# Reshaping a minibinder against RimO

The target is the MTTase N-terminal domain of ribosomal protein uS12 methylthiotransferase RimO from Nitratiruptor sp.

Target sequence: KKLHVVSLGCTKNLVDTEVMLARLPEYEITQIPEEADLIIVNTCGFIGPAKEESLQTVFDLHSRRKKDSTLVMAGCLSERYKEELQKEMPEVDIFTGVGDYAKIDELISQKKS

Starting binder: SPEARKADNPAYRAVATGFILFKLALKDGISQEEHDRWVDDLEKLVEYHRSALSSSRYRKFRRRLSVARKITAEEASENLDLIFN

All structures and binding effects here are model predictions, so experiments might show something different.

## The middle of the binder's first helix

We begin with four binder mutations: isoleucine 20 to leucine, lysine 23 to leucine, leucine 24 to phenylalanine and aspartate 81 to glutamate. Ile20 rests on the target's Leu55, Phe59, Glu88 and Met89, and Leu24 on its Tyr81 and Leu85. Lys23 and Asp81 form salt bridges with target Glu88 and Lys87, respectively.

Predicted binding is about the same, so the starting design remains our template, the one we build on. Both bridges go, while Phe24 also reaches target Leu55 and Leu77. Added packing may offset the lost charge pairs.

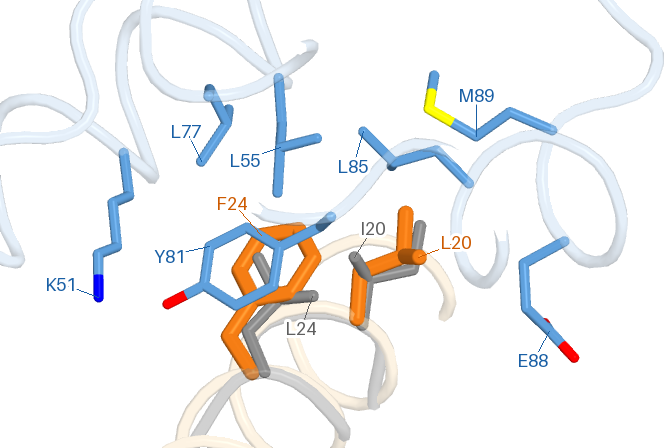
Isoleucine 20 to leucine and leucine 24 to phenylalanine, old side chains gray and new ones orange, with target Leu55, Leu77 and Tyr81 in blue. Only one of the repeated predictions is pictured each time, with dashes for its possible hydrogen bonds; only those that persist from model to model count as bonds in the text.

Now take leucine 24 to isoleucine alone, beside target Tyr81 and Leu85. Computed binding hardly moves. Ile24 trades target Leu85 for Lys51, apparently an even exchange for a similarly sized hydrophobic residue.

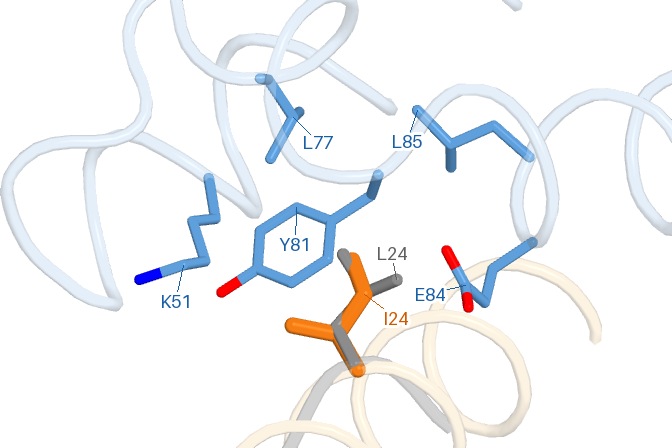
Leucine 24 to isoleucine, with target Lys51, Tyr81 and Leu85.

Next come alanine 16 to lysine, isoleucine 20 to leucine, lysine 23 to alanine and leucine 82 to isoleucine. Ala16 grazes target Phe59, Ile20 leans on it, Lys23 holds target Glu84 and Glu88, and Leu82 has no lasting contact.

This variant is predicted to bind far worse. Lys16 gains a salt bridge to target Glu91, but Leu20 misses target Phe59 and Ala23 reaches neither glutamate. Those losses probably outweigh the gain.

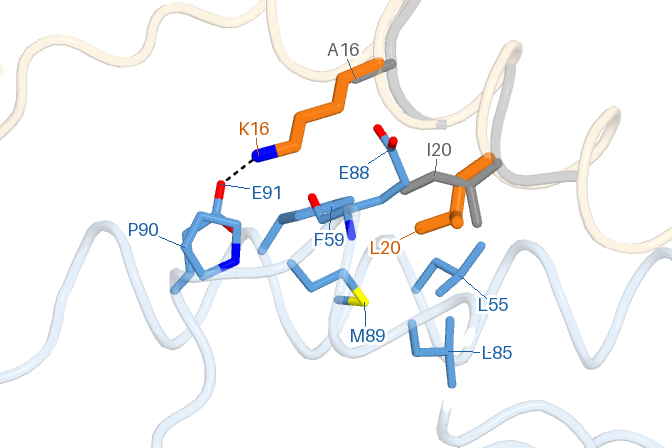
Isoleucine 20 to leucine and alanine 16 to lysine, with target Phe59, Glu88 and Glu91.

What about threonine 17 to asparagine, isoleucine 20 to histidine, leucine 24 to threonine and lysine 27 to tyrosine? The original residues line one helical face, from Thr17's hydrogen bond with target Gln56 to Lys27's salt bridge with target Glu84.

Computed binding goes down sharply, and the binder cannot be placed reliably. Polar groups at 20 and 24 plausibly suit the target's hydrophobic patch poorly.

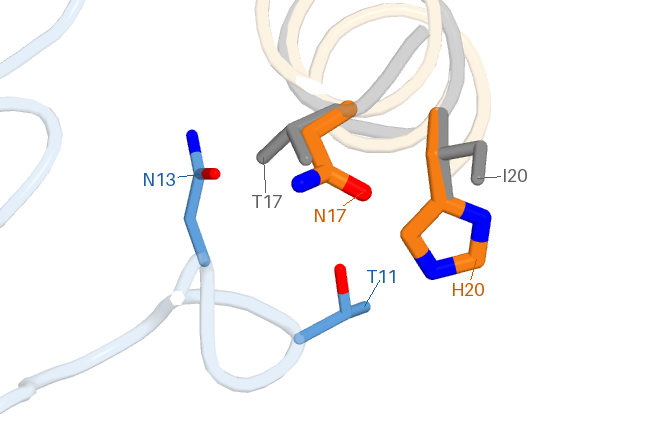
Isoleucine 20 to histidine and threonine 17 to asparagine, with the old binder overlaid on the new pose near target Thr11 and Asn13.

## The start of the first helix and the periphery

Consider alanine 7 to asparagine, asparagine 9 to threonine and asparagine 79 to leucine. Only Ala7 brushes the target, at its Ser63. Predicted binding stays level. None of the new residues makes a lasting contact, which may be why.

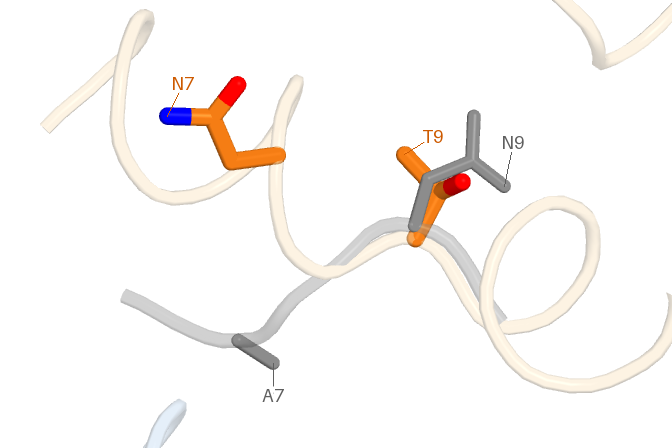
Alanine 7 to asparagine and asparagine 9 to threonine, with the old binder overlaid on the new pose and no target residue nearby.

Another variant combines proline 10 to glutamate, threonine 17 to isoleucine, glutamate 78 to glutamine and asparagine 79 to aspartate. Of these, just Thr17 engages the target, at its Leu55 and Gln56.

Predicted binding is stronger, and all four mutations enter the template. Ile17 gives up the hydrogen bond but lies against target Leu55, Gln56 and Phe59. Wider hydrophobic coverage is the likely reason, though this mutation is never tested alone.

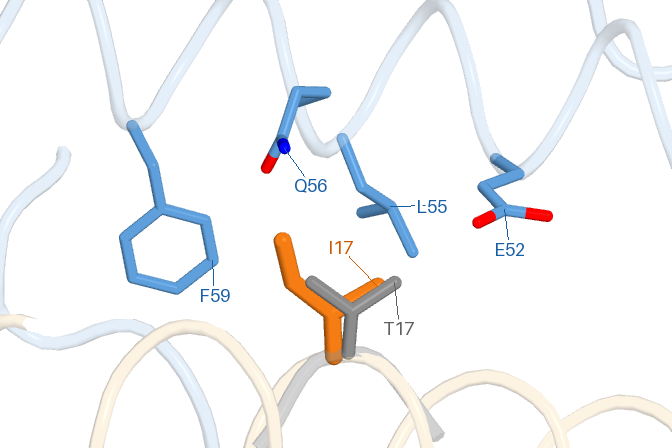
Threonine 17 to isoleucine, with target Leu55, Gln56 and Phe59.

## The hydrophobic patch and its charged rim

We turn to arginine 13 to tryptophan, isoleucine 20 to aspartate, lysine 27 to arginine and arginine 64 to tyrosine. Arg13 touches target Phe59 and Asp60, Ile20 sits on the hydrophobic patch, and Lys27 and Arg64 pair with target Glu84 and Glu88.

Predicted binding is much weaker, with no dependable pose. One suspect is Asp20, which would bury a negative charge beside target Glu88.

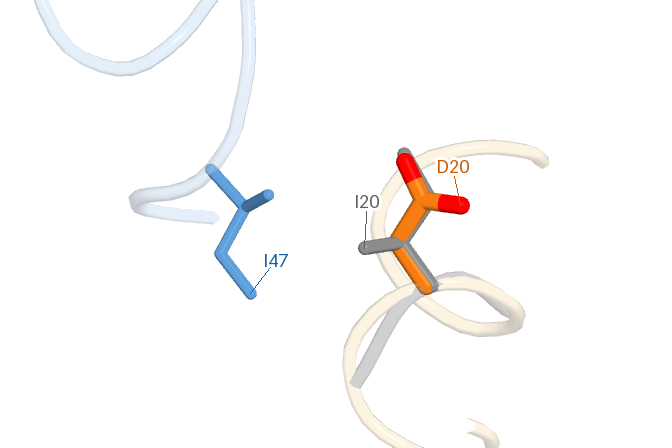
Isoleucine 20 to aspartate, with the old binder overlaid on the new pose near target Ile47.

Isoleucine 20 to leucine and leucine 24 to phenylalanine return, now with serine 66 to glutamate. Ile20 and Leu24 cover the patch between target Phe59 and Tyr81, while Ser66 has no target partner.

Computed binding goes down. Phe24 again adds target Leu55 and Leu77, but Leu20 loses target Phe59. It keeps that contact in our first variant, where predicted binding holds, so covering that ring may matter.

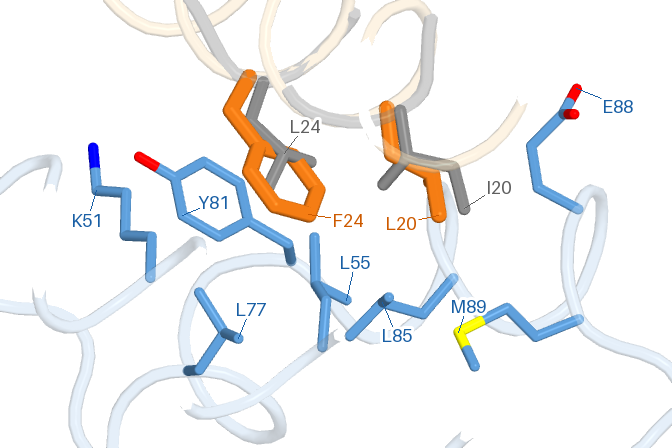
Isoleucine 20 to leucine and leucine 24 to phenylalanine, with target Leu55, Leu77 and Met89.

Suppose we combine isoleucine 20 to aspartate, leucine 21 to phenylalanine, lysine 27 to histidine and aspartate 28 to tyrosine. Next to the central Ile20, Leu21 touches target Lys51, Glu52 and Leu55. Lys27 pairs with target Glu84, and Asp28 with target Lys51 and Arg80.

The set is predicted to diminish binding greatly, and no trustworthy pose emerges. A charge on the patch and the removal of salt bridges could both contribute.

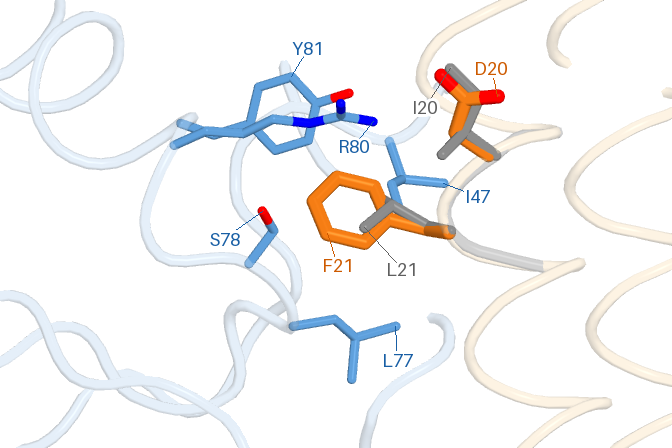
Isoleucine 20 to aspartate and leucine 21 to phenylalanine, with the old binder overlaid on the new pose near target Leu77, Arg80 and Tyr81.

Now try lysine 23 to leucine, leucine 24 to phenylalanine, arginine 62 to glutamine and aspartate 79 to asparagine. Lys23 holds target Glu84 and Glu88, Leu24 meets target Tyr81 and Leu85, and the others lack steady contacts.

Computed binding is essentially unchanged. Leu23 still touches target Glu84, and Phe24's broader packing may compensate for the missing salt bridge.

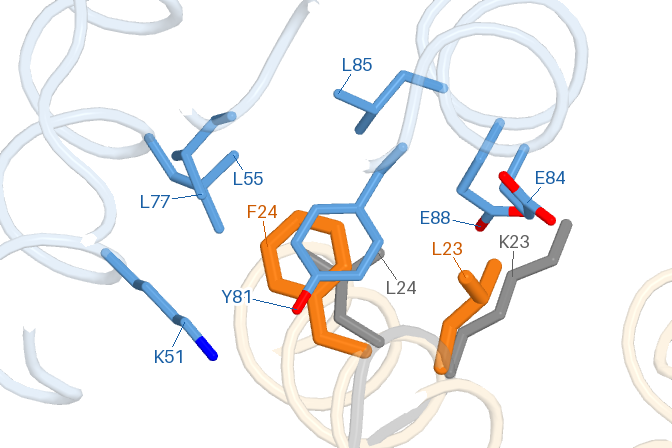
Leucine 24 to phenylalanine and lysine 23 to leucine, with target Leu77, Glu84 and Glu88.

## Away from the contact face

Here the mutations are valine 15 to threonine in the first helix, and glutamate 74 to lysine and serine 77 to lysine in the fourth. None of the old residues steadily touches the target.

Computed binding goes up, and the template takes all three. The new residues make no steady contact either, so the contacts leave this gain unexplained.

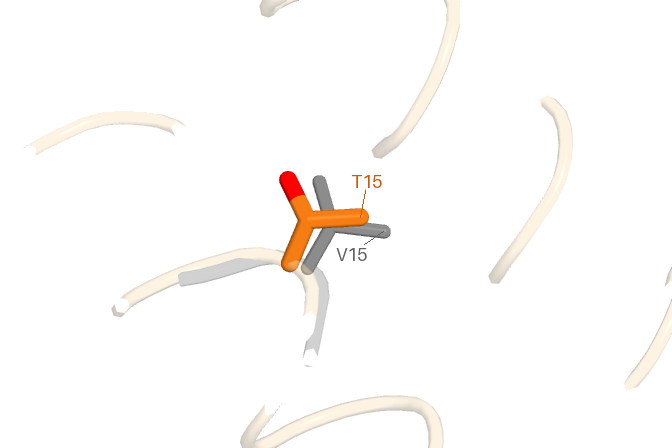
Valine 15 to threonine, with no target residue close enough to draw.

## Between the target's Tyr81 and Phe59

Back against target Tyr81 and Leu85, we have leucine 24 to tryptophan alone. The variant is predicted to bind far worse, and its placement is uncertain. Tryptophan's double ring is probably too bulky for a site that accepts phenylalanine.

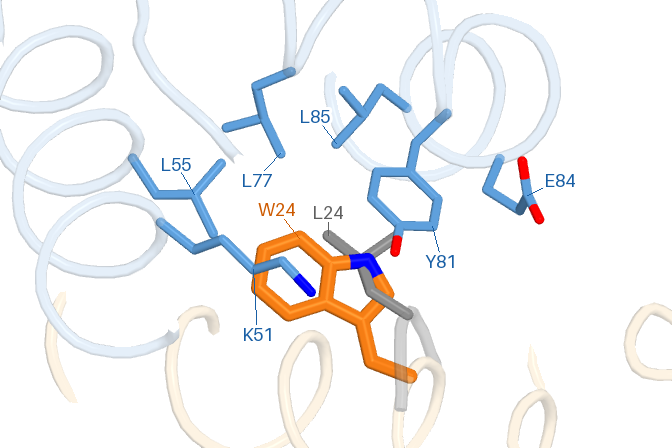
Leucine 24 to tryptophan, with target Leu55, Leu77, Tyr81 and Leu85.

Then come tyrosine 12 to lysine, isoleucine 17 to lysine, lysine 23 to arginine and leucine 24 to arginine. Tyr12 skims target Glu91, Lys23 pairs with target Glu88, and Ile17 and Leu24 cover the patch.

Predicted binding is far weaker, without a credible pose. Charges at 17 and 24 would presumably be costly to bury against hydrophobic residues.

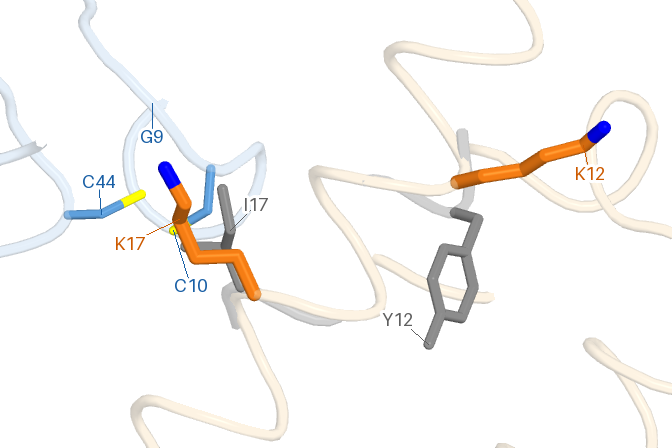
Isoleucine 17 to lysine and tyrosine 12 to lysine, with the old binder overlaid on the new pose near target Gly9, Cys10 and Cys44.

What does lysine 27 to phenylalanine do? Lys27 lies along target Tyr81 and forms a salt bridge with target Glu84. Predicted binding holds steady. The ring keeps contact with both, and binder Lys23 takes over the bridge, suggesting that the charge at 27 is dispensable.

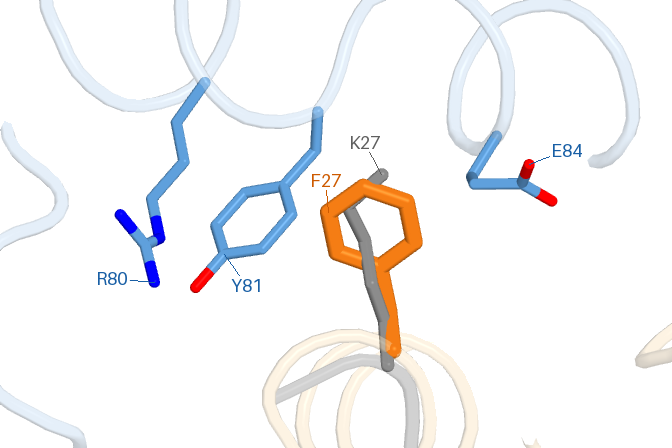
Lysine 27 to phenylalanine, with target Arg80, Tyr81 and Glu84.

Leucine 24 to phenylalanine now appears by itself, again at target Tyr81 and Leu85. Computed binding stays about the same, so the template keeps leucine. The ring adds target Leu77, while binder Lys23 loses its hydrogen bond to target Glu84's backbone, perhaps cancelling the benefit.

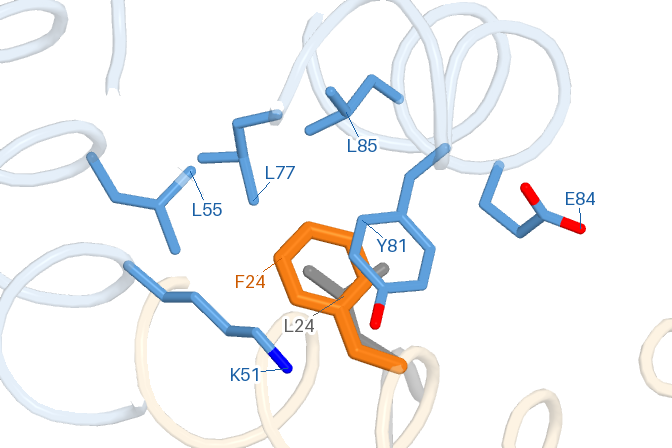
Leucine 24 to phenylalanine, with target Leu77, Tyr81 and Leu85.

Consider isoleucine 17 to methionine, leucine 21 to asparagine and leucine 24 to isoleucine. Ile17 and Leu21 both press on target Leu55, and Leu24 on target Tyr81 and Leu85.

Computed binding goes down steeply. Met17 leaves target Leu55, Asn21 scarcely reaches it, and Ile24 loses target Leu85. Binder Asp28 also loses its bridge to target Arg80. Since Ile24 alone is tolerated in the starting design, uncovering Leu55 seems the likelier cause.

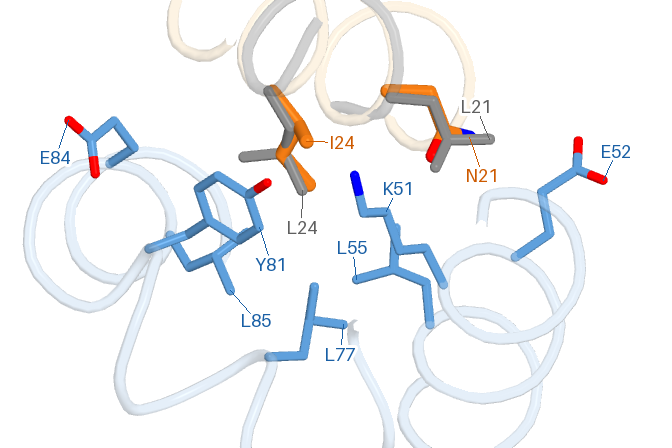
Leucine 24 to isoleucine and leucine 21 to asparagine, with target Lys51, Glu52, Leu55 and Tyr81.

Now look at arginine 13 to tyrosine. Arg13 touches target Phe59 and Asp60 and hydrogen-bonds to the backbone of target Gln56.

The mutation is predicted to boost binding and joins the template. Tyr13 drops the hydrogen bond and settles against target Phe59 and Glu91. An aromatic ring may partner Phe59 better than a flexible, charged chain does.

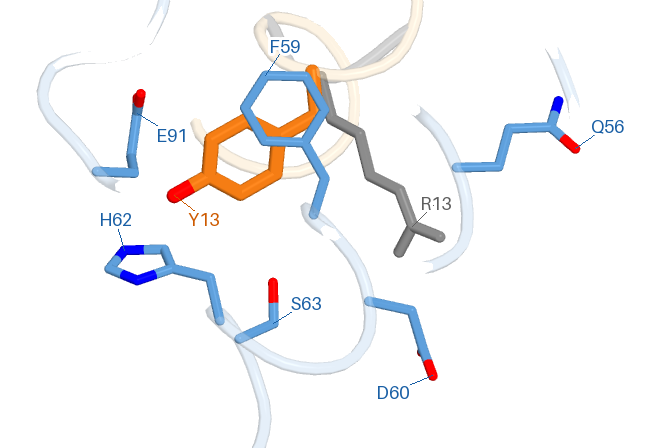
Arginine 13 to tyrosine, with target Gln56, Phe59, Asp60 and Glu91.

## The whole interface

That variant is the best overall, predicted to bind far better than the start. It carries forward Glu10, Tyr13, Thr15, Ile17, Lys74, Lys77, Gln78 and Asp79.

Final binder: SPEARKADNEAYYATAIGFILFKLALKDGISQEEHDRWVDDLEKLVEYHRSALSSSRYRKFRRRLSVARKITAKEAKQDLDLIFN

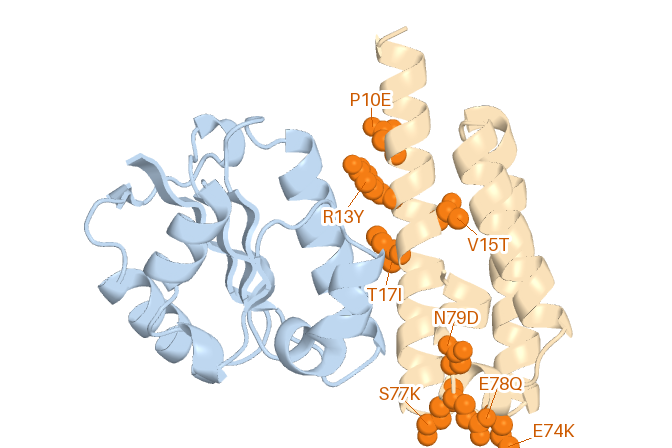
The final complex, target pale blue and binder pale orange, with side chains that differ from the start as orange spheres.

So what does this target want? The predictions favor a hydrophobic helical face over its Leu55, Phe59, Tyr81, Leu85 and Met89. On the binder, that means tyrosine at 13, isoleucine at 17 and 20, and leucine at 21. Position 24 accepts leucine, isoleucine or phenylalanine.

Around that face, binder Lys23 and Arg64 pair with target Glu88, Lys27 with target Glu84, Asp28 with target Arg80, and Asp81 with target Lys87. Some of these charges look negotiable: phenylalanine serves at 27, as does leucine at 23 alongside Phe24.

The predictions argue against tryptophan at 24. From combined mutations only, they also disfavor charged or polar replacements at 17, 20, 21 and 24, and changes that uncover the target's Leu55 or Phe59.